Edits to a minibinder modelled against Vibrio dihydrofolate reductase

Target sequence: MITLIACVSKNLAIGKGNDLLFSFSEDMEFFKTNTMRKPVIMGARTARSLPNSAPLKNRHNFVLCSEKDESFFSEKGFVTVCGIASIPDAITKVYRDNNFKELLVIGGGMIYKESISIADRLLVTVVDVVVEDADTFFPIIDAEKWVLSWSTSGKNEKLTFSEYLKK

Starting binder sequence: DDSEEERIVRELLELLINDGPGEIIERKAKRLRRMKTFDKDRFFKELEKNMDKIDPYFVLYVEKFFRNEDSEFEEDDN

Structure prediction before any mutation:
């Protein structure tokens, strides 16, 4: 199962420049719970945005990167995925070659945009604000392709956690 | 020997290192931010010394929390 996990605004904003838009403790817990001890895959920009470009603790970390960046990320402890031009093909290859039960796609915007077509599940935290000056967005969740499985309000009333399953 | 600030910083770092509950991490971070004696630069130096023991995702949370010093827009204040 290929799962996209993201925290977005009401207008699907996820980033501005190189920075995350949102930091809520309840979303941090949701992310940790759904990714802990599982394989995660991210773009190079997202990996560099992590403190010291370090892989997430207690997960199996994959990064989509150029060949020139391979040794940098490998030395940091990532499993690098290089030399595959198609993002969906690269993610599918990682998923199939390792026989993973679940692979979590954790961003950024280009990775989400290119991988939603091959995803089976979306785990989406919506923050009840509109971010008008964002430059990075989660793809539109097409109601003809995706069914809302469940949705719940957080303890923080600004947060809504939802699961979508591919029809 | 330990100030209240130093004790709360130590407790917060211990929670971060041990994957403690996010609600408690947030509560202690909010307490630190409200303290007039809070030395943000010293906190970030201590965080950096311990980063290799902390999930980078928690480090991102804490870094963003202390860079956004406007308490008027904190989630728990509503």
């Amino acid at each position: 199962m290929i799962t996209l996990i993201a925290c977005v605004s009401k207008n699907l904003a996820i980033g501005k420049g190189n920075d995350l838009l949102f930091s809520f403790s309840e979303d941090m817990e949701f992310f940790k719970t759904n990714t802990m001890r599982k394989p995660v895959i991210m773009g190079a920009r997202t990996a560099r945005s992590l403190p010291n470009s370090a892989p997430l603790k207690n997960r199996h970390n994959f990064v989509l990167c150029s060949e020139k960046d391979e040794s940098f990320f490998s030395e940091k402890g990532f499993v690098t995925v290089c030399g595959i031009a198609s993002i969906p093909d690269a993610i599918t290859k990682v998923y199939r070659d390792n026989n993973f039960k679940e692979l979590l796609v954790i961003g950024g915007g280009m990775i989400y945009k290119e991988s939603i077509s091959i995803a089976d599940r979306l785990l989406v935290t919506v923050v009840d604000v509109v971010v008008e000056d964002a430059d990075t967005f989660f793809p539109i969740i097409d109601a003809e392709k995706w069914v809302l499985s469940w949705s719940t309000s957080g303890k923080n009333e600004k947060l809504t956690f939802s699961e979508y399953l591919k029809k | 020997d330990d100030s209240e600030e130093e004790r709360i910083v130590r407790e917060l770092l211990e929670l971060l290192i041990n994957d403690g509950p996010g609600e408690i991490i947030e509560r202690k971070a909010k307490r630190l931010r409200r303290m007039k004696t809070f030395d943000k630069d010293r906190f970030f130096k201590e965080l950096e010394k311990n980063m290799d023991k902390i999930d980078p995702y928690f480090v991102l949370y804490v870094e963003k929390f202390f860079r956004n010093e406007d308490s008027e827009f904190e989630e728990d204040d509503n």

The site on the target, a Vibrio dihydrofolate reductase, combined nonpolar surfaces (Leu20 to Phe24, Met28, Phe31 and the loop around Pro51) with the basic residues Lys32, Lys57 and Arg59. The 78-residue binder met it mainly through helix 4, with further contacts from helices 1 to 3 and its loops. All structures and binding outcomes were predicted in silico from a model of the interface, and none was measured. Each mutant was built from, and compared with, the best design so far, called the working design. Edited residues belong to the binder, and their contact partners to the target.

(1) Asp55 to Ser ranked far worse. In the loop just before helix 4, Asp55 had lain against target Lys57 and formed a salt bridge with Arg59. The mutant had no reliable docked arrangement, which suggested that a short, neutral side chain could not replace a carboxylate at this basic patch.

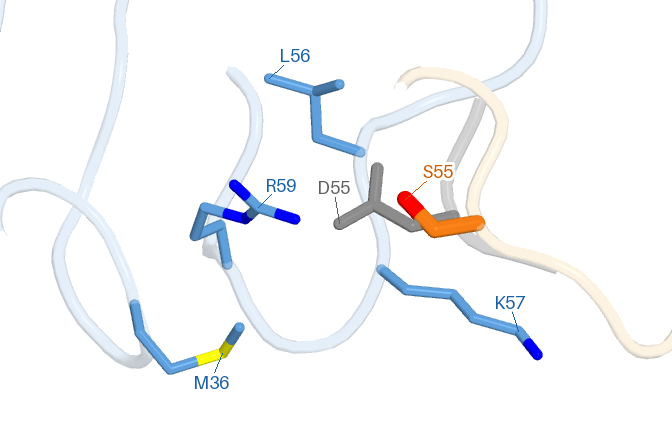
Binder Asp55 to Ser near target Lys57 and Arg59, with the old side chain gray, the new one orange and target residues blue. Here and below, any dashes link polar atoms that lie close in one sampled model; only those that persist from model to model count as bonds in the text.

(2) With Glu26 to Asp, Tyr57 to Phe and Tyr61 to Glu, the modelled interface deteriorated severely. Glu26 in helix 2 had hydrogen-bonded to target Ser25. In helix 4, Tyr57 had touched Met28 and Phe31, while Tyr61 had covered Ser23 to Ser25 and Met28. No dependable binding mode emerged. Replacing the ring at 61 with a charge was a plausible cause, but the edits were not separated.

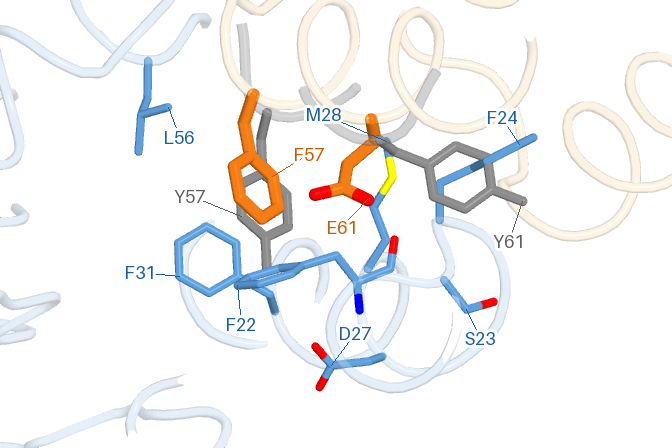
Binder Tyr61 to Glu and Tyr57 to Phe, with target Phe22 to Phe24, Met28 and Phe31.

(3) Tyr61 to Gly was predicted to be deleterious. Glycine only grazed target Met28, giving up the packing along Ser23 to Ser25 and a backbone hydrogen bond to Ser23, and the binder shifted. The ring probably helped seat helix 4, which a flexible glycine might also destabilize.

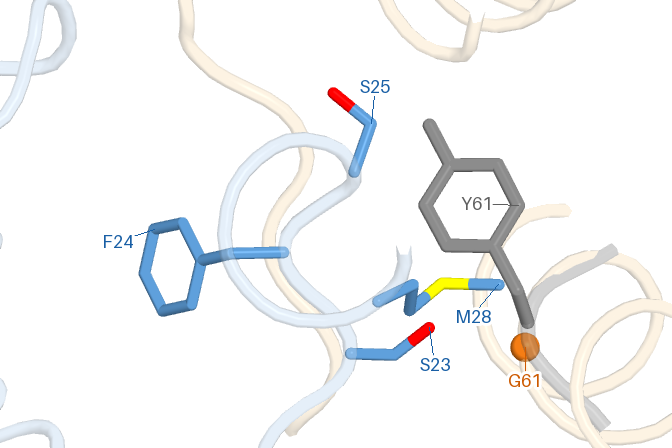
Binder Tyr61 to Gly, with target Ser23, Phe24, Ser25 and Met28.

(4) Gly22 to Asp, Tyr57 to Phe and Phe73 to Trp together weakened the modelled interaction. In helix 2, the backbone hydrogen bond from Gly22 to target Glu29 was lost, and Asp22 placed a like charge beside that glutamate, although it also paired with Lys32. Phe57 kept Phe31 but exchanged Met28 for Leu56. Trp73 reached Phe22 and Phe24 from a C-terminal loop position that had lacked stable contacts. Repulsion may have outweighed the gains, though no edit was isolated.

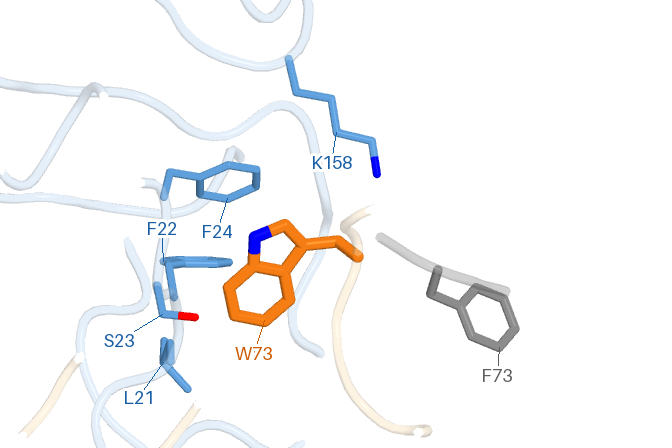
Binder Phe73 to Trp, with target Leu21 to Phe24 and Lys158.

(5) Tyr57 to Ile improved the modelled interface. Isoleucine rested on target Met28 and Phe31, as tyrosine had, and binder Glu75 lost contact with Asn156, so the contacts did not explain the gain. A compact, branched side chain may simply have fitted this nonpolar surface better. The mutant became the working design.

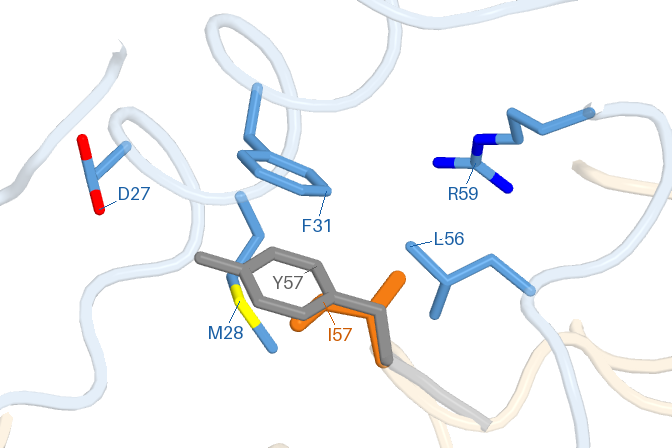
Binder Tyr57 to Ile, with target Met28, Phe31 and Leu56.

(6) Phe73 to Trp, now alone, left the ranking about the same. In the working design, Phe73 had settled against target Phe22, Val129 and Val131, whereas tryptophan merely brushed Phe24. New contacts from binder Ile57 to Leu56 and from the Tyr61 backbone to Ser23 may have compensated. The edit was not kept.

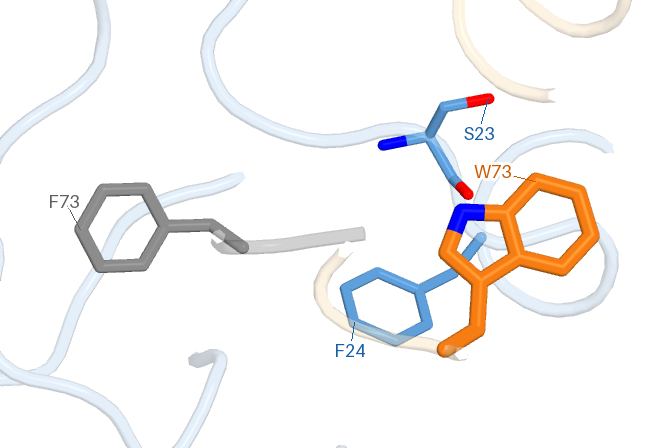
Binder Phe73 to Trp near target Ser23 and Phe24, with the earlier binder superposed on the new pose.

(7) The combination of Asp55 to Glu, Phe58 to Glu and Leu60 to Met was predicted to be neutral. Glu55 preserved the salt bridge to target Arg59 but no longer lay against Lys57. In helix 4, Glu58 stayed on Met28 and replaced packing against Lys32 with a salt bridge, while Met60 extended from Pro51 to Leu20 and Leu50. Several other bonds to Lys57 were lost, possibly cancelling the gains, and none of the edits was retained.

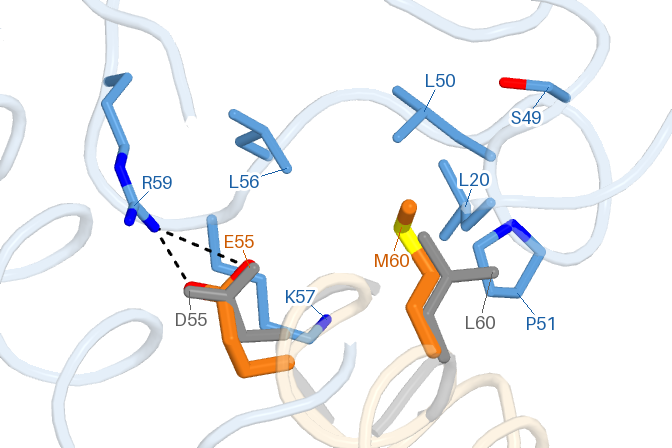
Binder Asp55 to Glu and Leu60 to Met, with target Leu20, Leu50, Pro51, Lys57 and Arg59.

(8) Glu23 to Asp made no appreciable difference to the modelled interaction and was not adopted. This helix 2 glutamate had only skimmed target Lys155 in the working design, so little seemed to be lost when the shorter aspartate made no lasting contact.

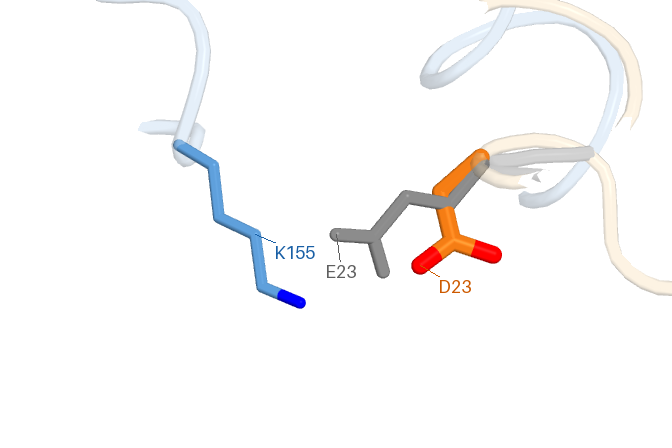
Binder Glu23 to Asp, with target Lys155.

(9) Glu75 to Asp strengthened the modelled interaction. The loop residue kept its packing on target Phe24 and its hydrogen bonds to Ser25, and added a backbone-to-backbone hydrogen bond with Ser23. Binder Phe73 also paired with the Ser23 backbone, and the Glu72 backbone bonded to Lys158. The shorter side chain probably drew the loop closer to the target. Asp75 entered the working design.

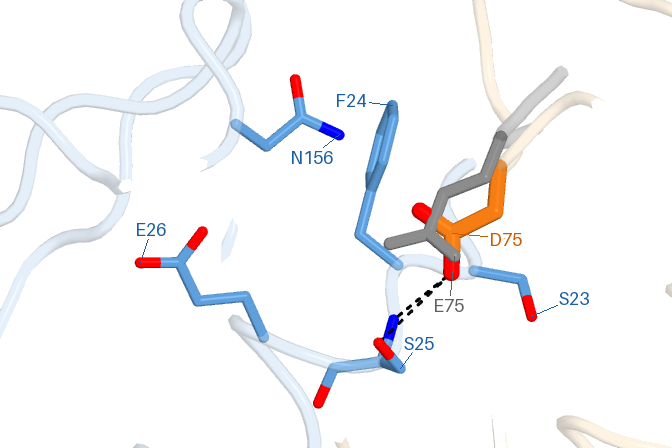
Binder Glu75 to Asp, with target Ser23, Phe24, Ser25 and Asn156.

(10) Pro56 to Tyr was predicted to be strongly deleterious. At the start of helix 4, proline had nestled among target Leu50, Pro51, Ala54 and Leu56. Tyrosine gained Pro55 but lost both leucines, and binder Ile17 and Asp19 lost their bonds to Lys57. Proline's compact, rigid ring appeared to suit this loop and to help position the surrounding contacts.

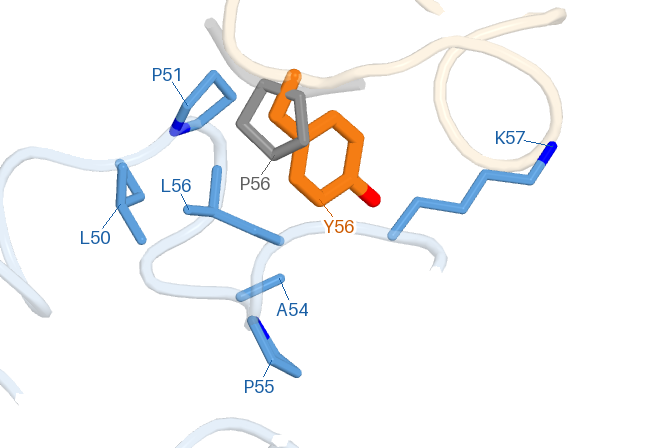
Binder Pro56 to Tyr, with target Leu50, Pro51 and Ala54 to Lys57.

(11) Phe73 to Tyr ranked level with the working design and was not kept. The ring stayed on target Phe22, Val129 and Val131, the backbone bond to Ser23 persisted, and Leu21 came into contact. The added hydroxyl made no hydrogen bond to the target, consistent with the neutral result.

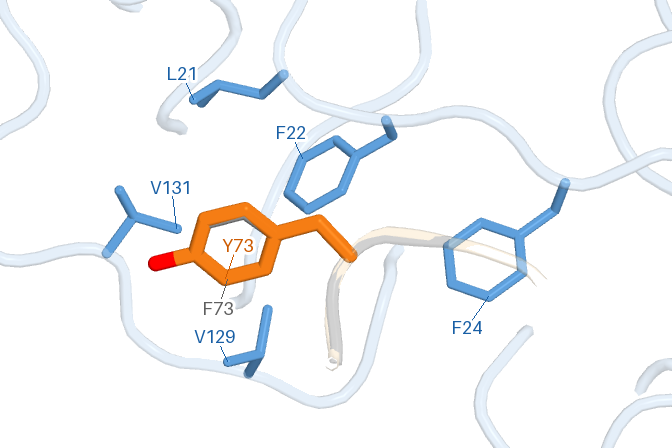
Binder Phe73 to Tyr, with target Leu21, Phe22, Val129 and Val131.

(12) After Glu74 to Trp, the modelled interface was essentially unchanged. This loop glutamate had made only glancing contact with target Ser23, Phe24 and Lys158. Tryptophan lay against Ser23, a small polar residue that presumably offered it little surface to bury. Glu74 remained in the working design.

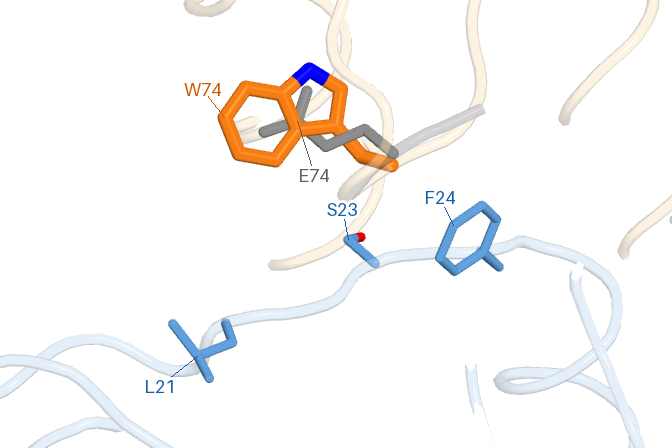
Binder Glu74 to Trp, with target Leu21, Ser23 and Phe24.

(13) A mutant carrying Asp55 to Pro, Phe73 to Tyr and Glu74 to Tyr ranked much worse. It could not be placed reliably, so its new contacts were unknown. Tyr73 had been tolerated alone, and Glu74 had been peripheral. Loss of the salt bridge to target Arg59 was the likeliest cause, as in mutant 1, although proline might also have distorted the loop.

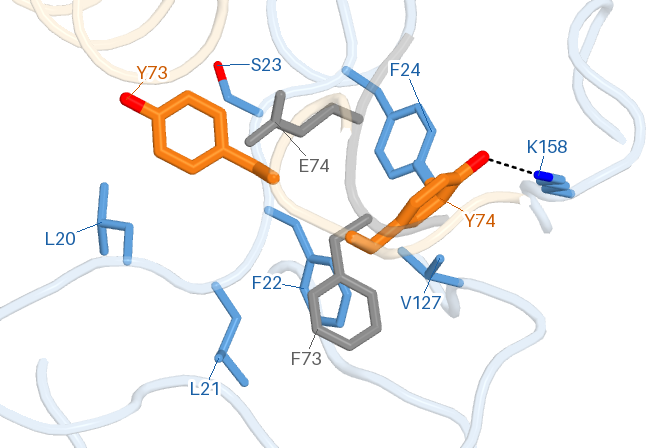
Binder Phe73 to Tyr and Glu74 to Tyr, with target Leu20 to Phe24 and Lys158.

(14) Glu72 to Val was predicted to be neutral and was not carried forward. Valine kept this loop position against target Val129, but the backbone hydrogen bond to Lys158 disappeared. Neither that bond nor the charge seemed essential.

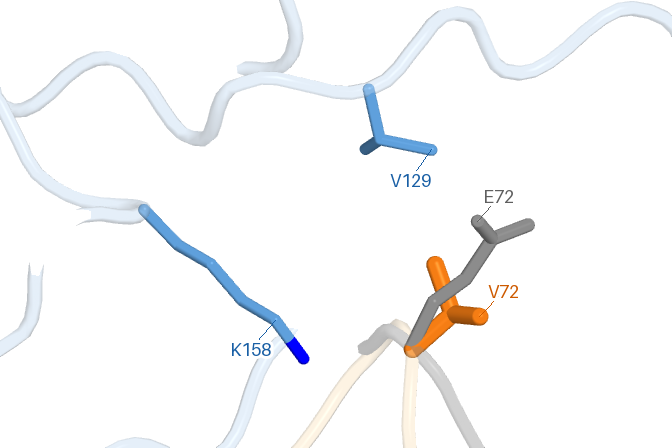
Binder Glu72 to Val, with target Val129 and Lys158.

(15) Pro56 to Ala, Ile57 to Val and Phe73 to Met caused the modelled interface to deteriorate. Ala56 retained only target Pro51, and Val57 held Met28 and Phe31 but lost the contact Ile57 had by then made with Lys32. Met73 left Phe22, Val129 and Val131 and lost the backbone bond to Ser23. Contacts to Lys57 also thinned. Each edit reduced packing, so none could be singled out.

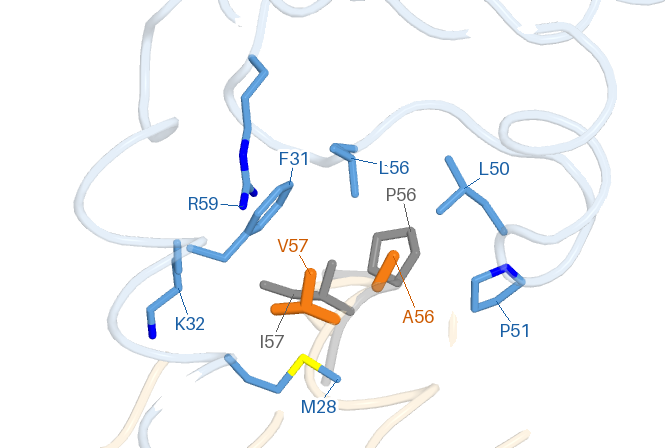
Binder Pro56 to Ala and Ile57 to Val, with target Met28, Phe31, Lys32, Leu50, Pro51 and Leu56.

(16) Leu16 to Met, Met51 to Gln and Glu74 to Tyr were jointly predicted to be beneficial. Position 16 in helix 1 made no persistent target contact before or after, and position 51 in helix 3 remained at the fringe of Pro51 and Asn52. Tyr74 rested on Ser23, and binder Lys64 gained a salt bridge to target Asp19. Since Trp74 had made a similar contact without benefit, the source of the gain was uncertain. All three edits were retained.

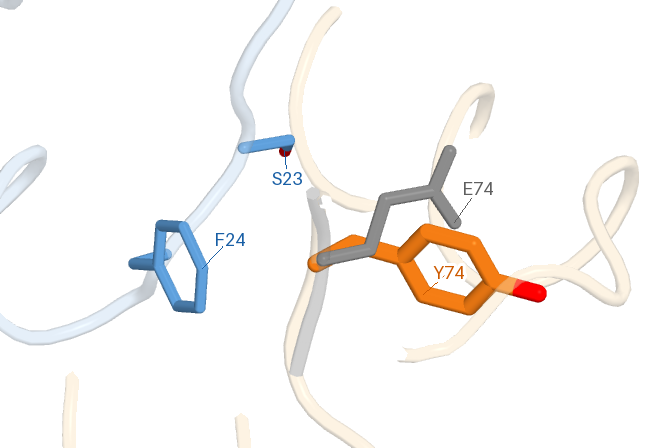
Binder Glu74 to Tyr, with target Ser23 and Phe24.

Mutant 16 was the best design overall. It carried Met16, Gln51, Ile57, Tyr74 and Asp75, had a confidently predicted interface and ranked far better than the starting binder.

Final binder sequence: DDSEEERIVRELLELMINDGPGEIIERKAKRLRRMKTFDKDRFFKELEKNQDKIDPIFVLYVEKFFRNEDSEFYDDDN

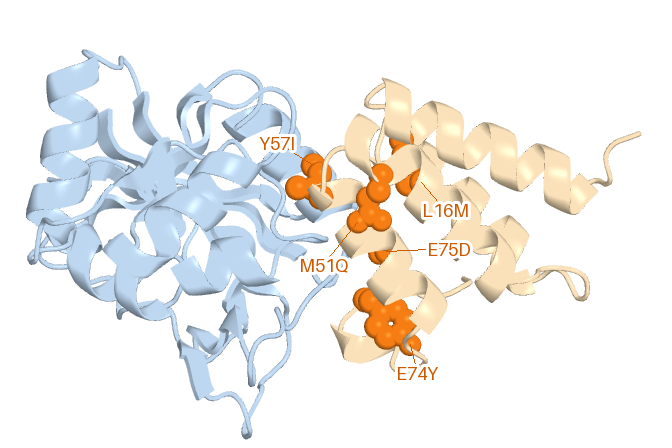
The final complex, with the target pale blue, the binder pale orange and side chains differing from the start as orange spheres.

The predictions favored a binder anchored by helix 4 and the residue preceding it: an acid at 55 facing target Arg59, proline at 56 against the Pro51 loop, isoleucine at 57 on Met28 and Phe31, and tyrosine at 61 across Ser23 to Met28. In the C-terminal loop, they favored aspartate over glutamate at 75, bonded to target Ser23 and Ser25, and accepted an aromatic ring at 73. Binder positions 23, 72 and 74 tolerated the single edits tried. The changes to avoid were removing the charge at 55, replacing Pro56, stripping the ring from 61 and, less certainly, placing an acid beside target Glu29.